# Tuning a minibinder against an Aerococcus DUF503 protein

Target, a DUF503 domain-containing protein from Aerococcus: MYVLAFELTCRLSGIQSLKDKRRLIKSIIQRCQRNYGVSAAEIAHLDDHHFMSLGFALVSNTYSKTRNRLLQLKEEVEMTYPIEIVACDWYEGV

Starting minibinder, 84 residues: SSPAERKRRFKERAAASLAAFVAKLLRARGPGAVDAAKSALRGFARFVEEDPSLAQYREKLANVVRENPPEDPKDLEELLEILS

A model of the two together, with the target as the first chain:
């Protein structure tokens, strides 16, 4: 069993309200769950429509496939949505 | 280090990463955080069925849940039941 998790911190573009931010996040999370099989939710900046921090985790039988899938997820989100990733923090055992 | 020791270290790191992720979700309390925690823990529980040595990490994960309980007592019960 391999568990990889990371946190993407993003600056949002063109988002004018928390309602619009939450709609965007729901779309991102549903797409990532569907395409990558991840567990995902917002974990910081919940009351700020200029930023979001999304946590993603994937459980797999192989480390390289898990890492590549999360890196592909990061690229897809960056290409698909009006966001700028300003930090990507991998979780190592705490 | 031996192949067996490397596999043990990977399992420890995986359990620690899962614990950190679940703790962060439950402390943030954002929309869908509890559902994401349940999803991640169900993934772990499925792997315990295939590798019983992972069962040793159940209590660590349960402690994270108890230290960061969701608001709804039914959600707490479900999270702990996934780990039982």
């Amino acid at each position: 069993m391999y568990v990889l998790a990371f946190e993407l911190t993003c600056r949002l573009s063109g988002i004018q309200s928390l309602k619009d931010k939450r709609r965007l996040i729901k779309s991102i999370i549903q797409r990532c769950q569907r395409n990558y099989g991840v567990s995902a939710a917002e974990i910081a900046h919940l009351d700020d429509h200029h930023f979001m921090s999304l946590g993603f985790a994937l459980v797999s039988n192989t480390y390289s496939k898990t890492r590549n899938r999360l890196l592909q997820l990061k690229e897809e989100v960056e290409m698909t949505y009006p966001i700028e990733i300003v930090a990507c923090d991998w979780y190592e055992g705490v | 280090s031996s192949p067996a020791e490397r596999k043990r270290r990977f399992k420890e790191r995986a359990a620690a990463s899962l614990a950190a992720f679940v703790a962060k979700l439950l402390r943030a309390r954002g929309p869908g955080a509890v559902d994401a925690a349940k999803s991640a823990l169900r993934g772990f529980a499925r792997f315990v069925e295939e590798d019983p040595s992972l069962a040793q990490y159940r209590e660590k994960l349960a402690n994270v849940v108890r230290e960061n309980p969701p608001e709804d007592p039914k959600d707490l019960e479900e999270l702990l039941e996934i780990l039982s």

The site lay across the target's β-strands and adjoining loops, faced mainly by binder helices 1 and 2. All structures and outcomes here reflect computed predictions, not laboratory measurements. Each variant carried replacements in the binder and was compared with its parent, the best design up to that point.

## 1. K24→A/A33→G

On helix 1, K24 formed a salt bridge with target E7 and lay against I43 and Y91, while A33 on helix 2 grazed target A41. Predicted affinity went down, and the parent stayed. The variant could not be placed reliably, plausibly because alanine lost the charge pairing or glycine loosened the helix.

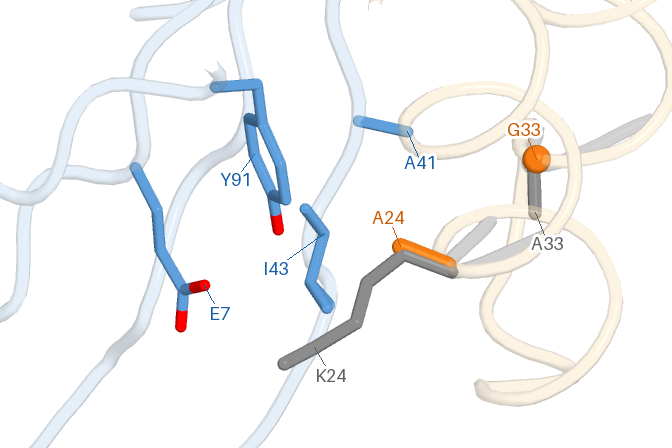
K24→A/A33→G near target E7, A41, I43 and Y91, with old side chains gray, new ones orange and target residues blue. Here and below, any dashes link polar atoms that lie close in one sampled model; the text counts only contacts that most of the models share.

## 2. F10→W/S17→W

On helix 1, F10 rested against target Y2, and S17 hydrogen-bonded to the backbone of target Y91. Against the target, this variant was predicted to perform far worse than the parent. No dependable pose emerged, and either bulky indole may have crowded the interface.

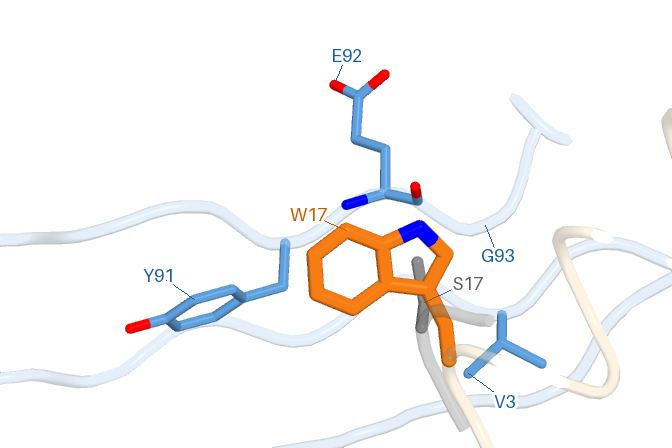
S17→W beside target V3, Y91, E92 and G93.

## 3. A33→R/F47→Y

A33 brushed target A41, while F47, farther along helix 2, nestled among target M1, V59, S60 and N61. In predicted binding, the advantage went to the parent by a wide margin. The new contacts were uncertain, but burying tyrosine's hydroxyl or accommodating arginine could have been costly.

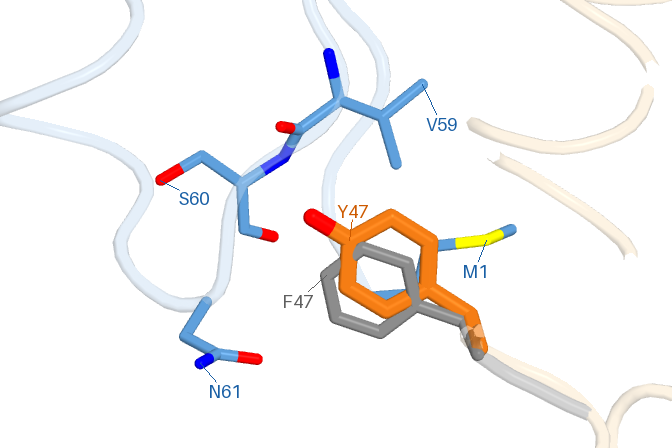
F47→Y, overlaid on the parent's pose, with target M1, V59, S60 and N61.

## 4. K24→Y/G30→R

K24 paired with target E7, and the loop residue G30 lightly touched target E42 and L46. With these replacements, contact with the target was expected to weaken greatly. The binder's placement was unresolved. Tyrosine's inability to form a salt bridge, or lost loop flexibility, might explain the drop.

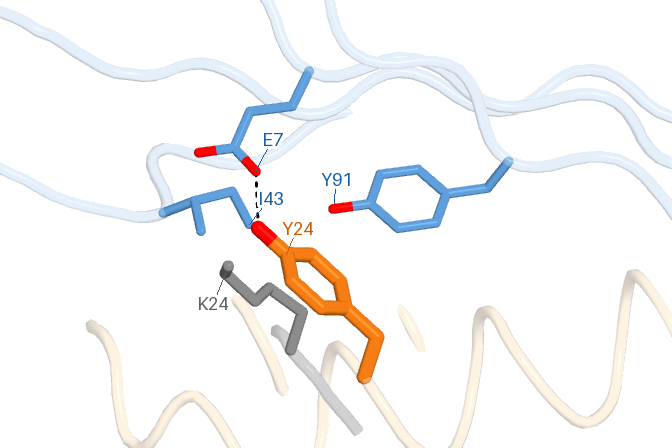
K24→Y beside target E7, I43 and Y91.

## 5. F10→V

The ring of F10 lay against target Y2. Introducing valine gave tighter predicted binding, and this variant became the parent. V10 still touched Y2, so the contacts did not explain the gain, although they suggested that a ring was unnecessary here.

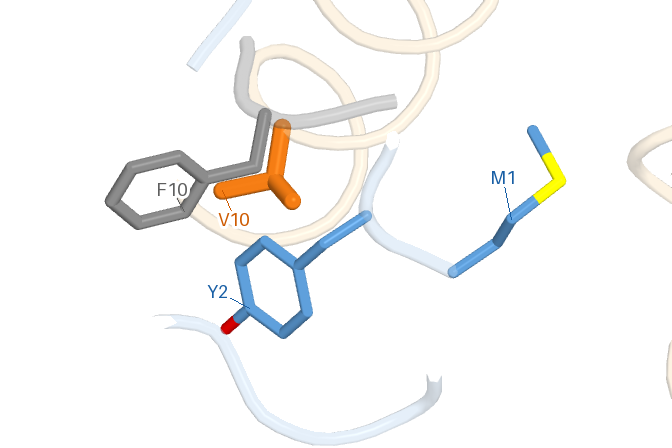
F10→V beside target M1 and Y2.

## 6. A40→L/F47→W

Binder A40, on helix 2, made a backbone hydrogen bond with target S39, and F47 sat against target M1, V59, S60 and N61. Modelled binding was much weaker than the parent's.

W47 kept the same neighbours, while L40 traded the hydrogen bond for packing against target S39 and A57. Binder F21 lost contact with target S39, and binder L25 with target A41, suggesting that added bulk on helix 2 had displaced helix 1.

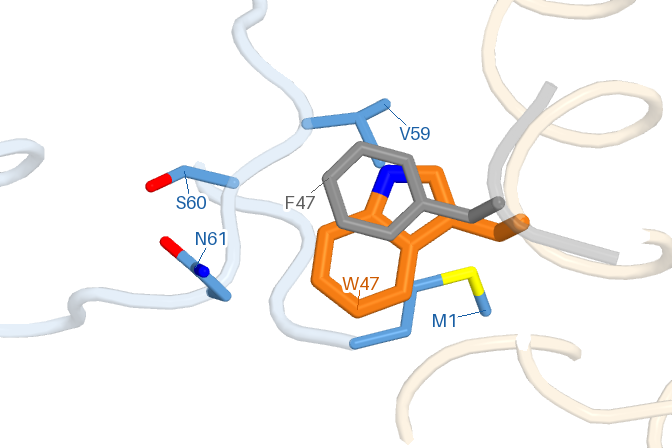
F47→W among target M1, V59, S60 and N61.

## 7. R13→L/A40→E

R13 on helix 1 lay along target G93 and V94, and binder A40 shared a backbone hydrogen bond with target S39. Predicted affinity fell sharply, and no trustworthy pose remained. Glutamate may have been hard to bury against the strand, or leucine unsuited to the target's chain end.

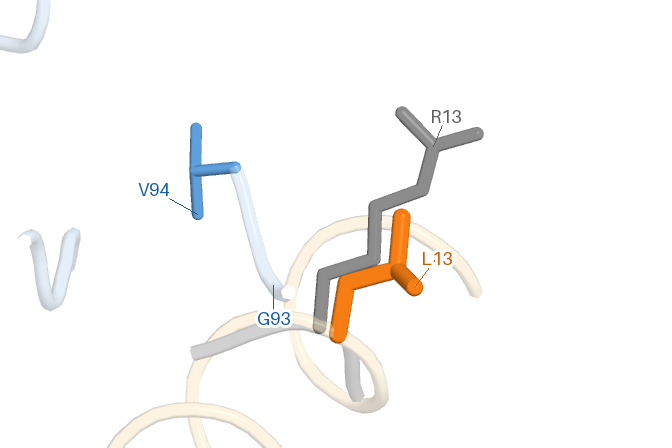
R13→L, overlaid on the parent's pose, with target G93 and V94.

## 8. S17→H/F47→I

In this parent, S17 touched target V3 and hydrogen-bonded to the backbone of E92 and G93, while F47 covered the patch around target V59. The variant performed far worse than the parent in the prediction. Its contacts were unclear, but histidine may have fitted poorly, or branched isoleucine failed to replace a flat ring.

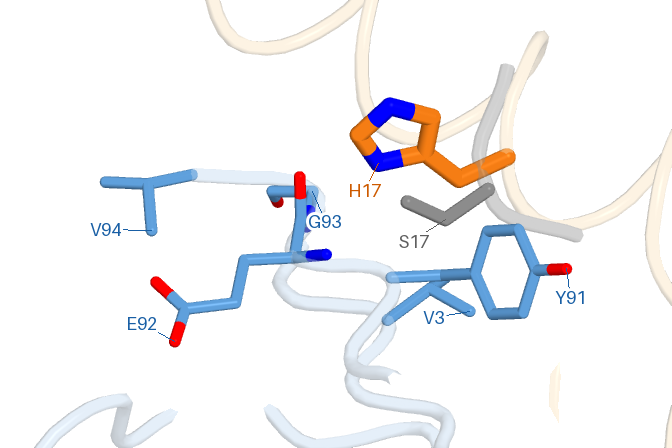
S17→H beside target V3, Y91, E92 and G93.

## 9. R13→L/A40→H

R13 met target G93 and V94, and binder A40 adjoined target S39. The computed binding comparison heavily favored the parent, and the variant had no reliable pose. Leucine, glutamate and histidine at position 40 had all accompanied losses, hinting at limited room, though none was tested alone.

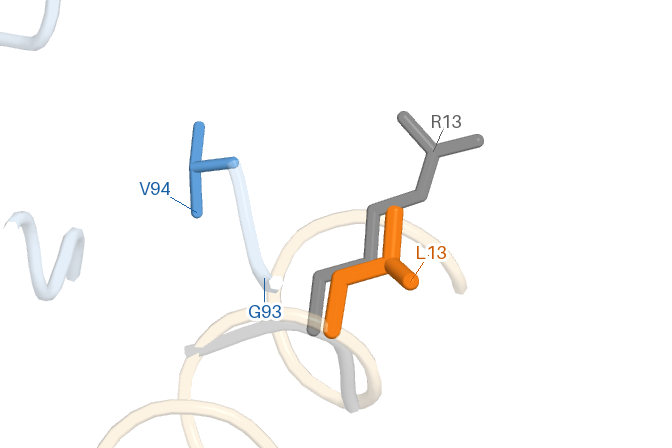
R13→L near target G93 and V94, superimposed on the parent's pose.

## 10. L18→K/F47→Y

L18 on helix 1 made a hydrophobic contact with target V3, and F47 lay by target M1 and V59. Once both were replaced, the hold on the target was expected to weaken severely. No convincing arrangement appeared, perhaps because both replacements put polar groups into nonpolar contacts.

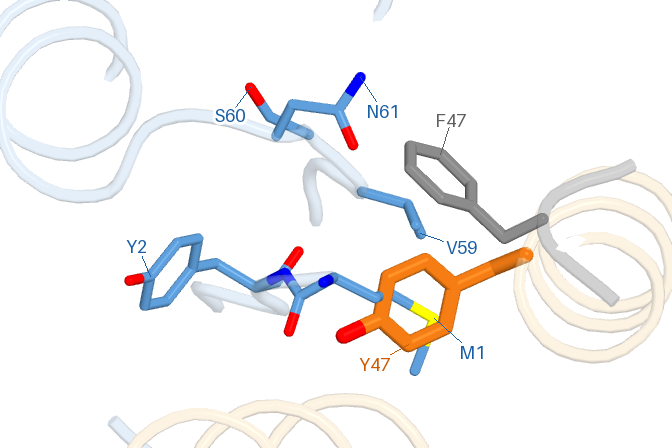
F47→Y, overlaid on the parent's pose, near target M1, Y2, V59, S60 and N61.

## 11. R13→L/A36→Q

R13 contacted target G93 and V94, while A36 on helix 2 sat against target A40. Introducing this pair gave much looser predicted binding and left the pose in doubt. Glutamine may have been too long for an alanine-to-alanine contact, although the recurring R13→L was equally suspect.

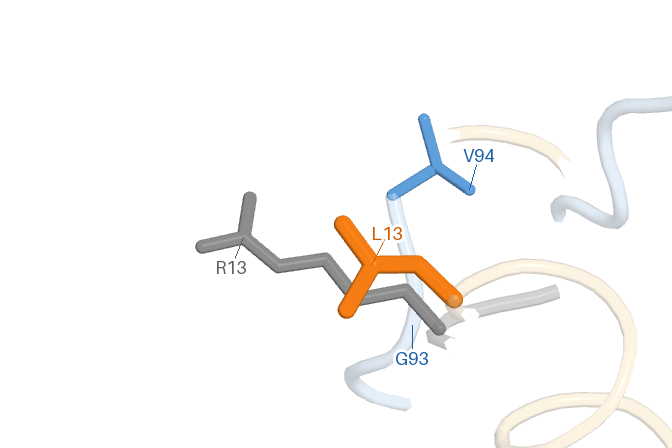
R13→L beside target G93 and V94, placed in the parent's pose.

## 12. S17→Y/A28→I

S17 bonded to the target backbone at E92 and G93, and A28, late in helix 1, touched target I43. Predicted binding was far weaker than the parent's, with no secure placement. Like tryptophan and histidine, tyrosine may have overfilled position 17, but isoleucine also added bulk.

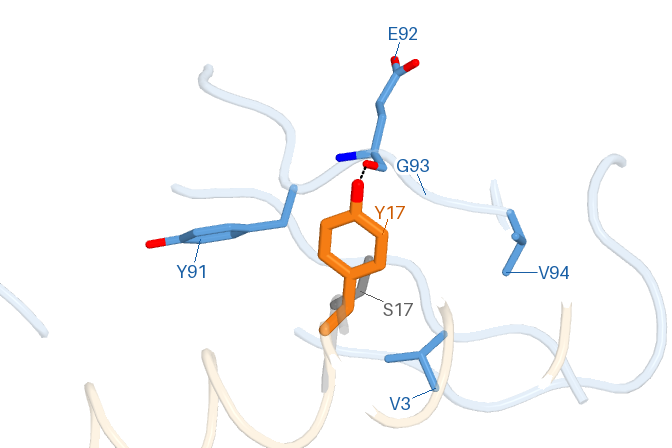
S17→Y beside target V3, Y91, E92 and G93.

## 13. R13→H/A28→F

R13 ran alongside target G93 and V94, and A28 faced target I43. Computed affinity dropped steeply, so the F10→V design remained the parent. New contacts could not be assigned. Histidine may have lacked arginine's reach and charge, or phenylalanine crowded I43.

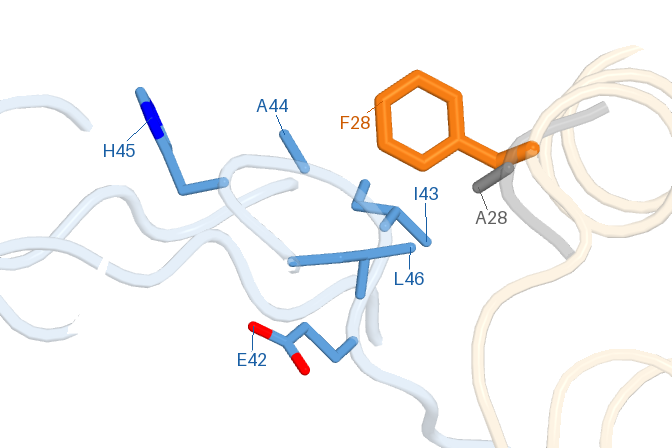
A28→F near target E42, I43, A44, H45 and L46.

## 14. V10→R/K24→R

V10 touched target Y2, while K24 formed its salt bridge with target E7 and leaned on I43. Against the target, the variant was predicted to perform far better than the parent, and it took over that role.

R10 kept the packing against Y2 and added a hydrogen bond to it. R24 retained E7 and I43 and also reached target Y91. Arginine's long stem and flat, hydrogen-bonding tip probably suited these partly polar spots, but the two contributions could not be separated.

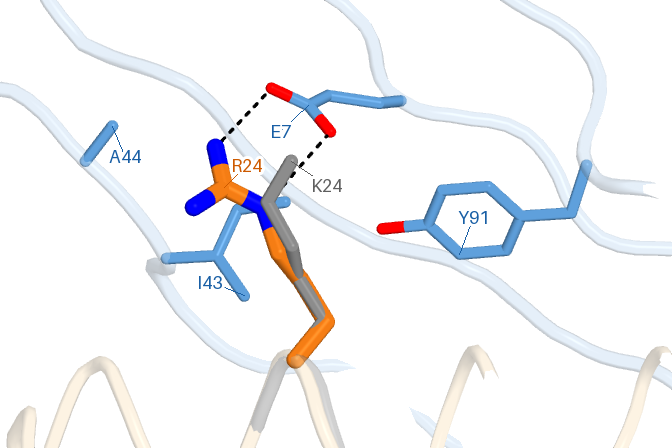
K24→R beside target E7, I43, A44 and Y91.

## 15. L18→K

L18 still rested on target V3. In predicted binding, the parent held a large advantage, and the variant lacked a credible pose. Unlike variant 10, this comparison isolated the lysine, whose charge probably had to shed water without finding a partner.

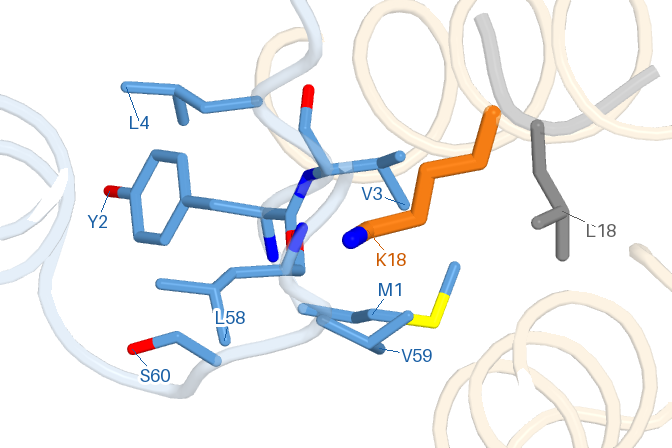
L18→K, overlaid on the parent's pose, near target M1, V3 and V59.

## 16. A28→L/F47→E

A28 adjoined target I43, and F47 covered target M1, V59, S60 and N61. With this pair applied, contact was expected to weaken drastically. The geometry was uncertain, but glutamate likely suited the methionine and valine poorly, and leucine may have been too large.

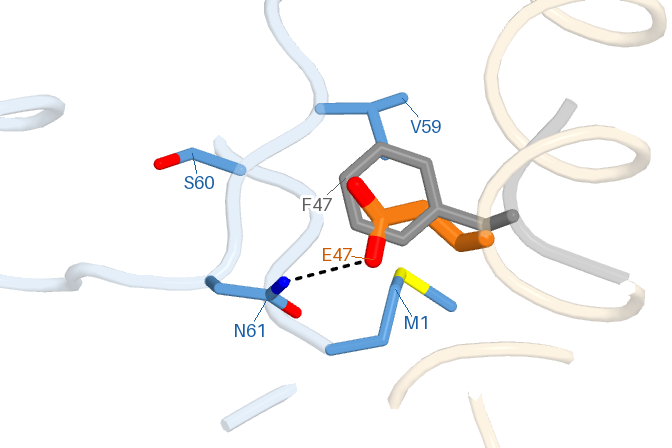
F47→E among target M1, V59, S60 and N61.

## 17. S17→V/G30→S

S17 touched target V3 and bonded to the E92 and G93 backbone, while G30 skimmed target E42 and L46. Introducing these replacements gave much tighter predicted binding, and both were kept.

V17 gave up the hydrogen bonds and fitted against target V3, Y91 and G93. S30 settled against E42 and L46 and hydrogen-bonded to the E42 backbone, while binder A16 gained contact with target G93. Both modest enlargements may have filled space without crowding, though neither was tested alone.

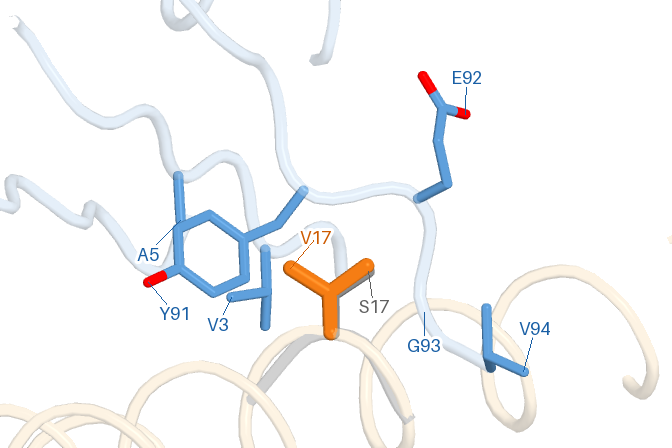
S17→V among target V3, A5, Y91 and G93.

## The resulting design

Variant 17 was the best overall, with far better predicted binding than the start. It carried F10→R/S17→V/K24→R/G30→S.

Final sequence: SSPAERKRRRKERAAAVLAAFVARLLRARSPGAVDAAKSALRGFARFVEEDPSLAQYREKLANVVRENPPEDPKDLEELLEILS

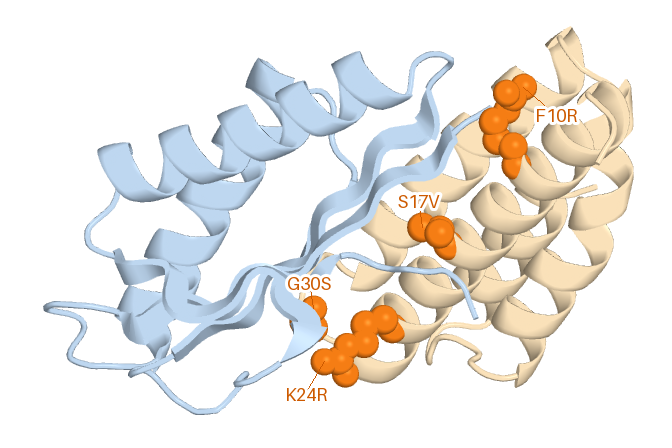
The final complex, with the target pale blue, the binder pale orange and side chains that differ from the start as orange spheres.

## What the target wanted

The predictions favored a nonpolar core on the binder: V17 and L18 against target V3, F47 by target M1 and V59, and F21, never varied, across target A5, G55, F56 and A57. Around it, they favored arginine at 10 for target Y2, a long positive side chain at 24 for target E7, and serine at 30 for the target's E42 backbone. They also favored keeping R13, which ended in a salt bridge with target E92.

The clearest thing to avoid was lysine at 18. On the less direct evidence of paired replacements, the predictions also disfavored rings at 17, losing the charge at 13 or 24, replacing F47, and enlarging the binder's alanines at 28, 36 and 40.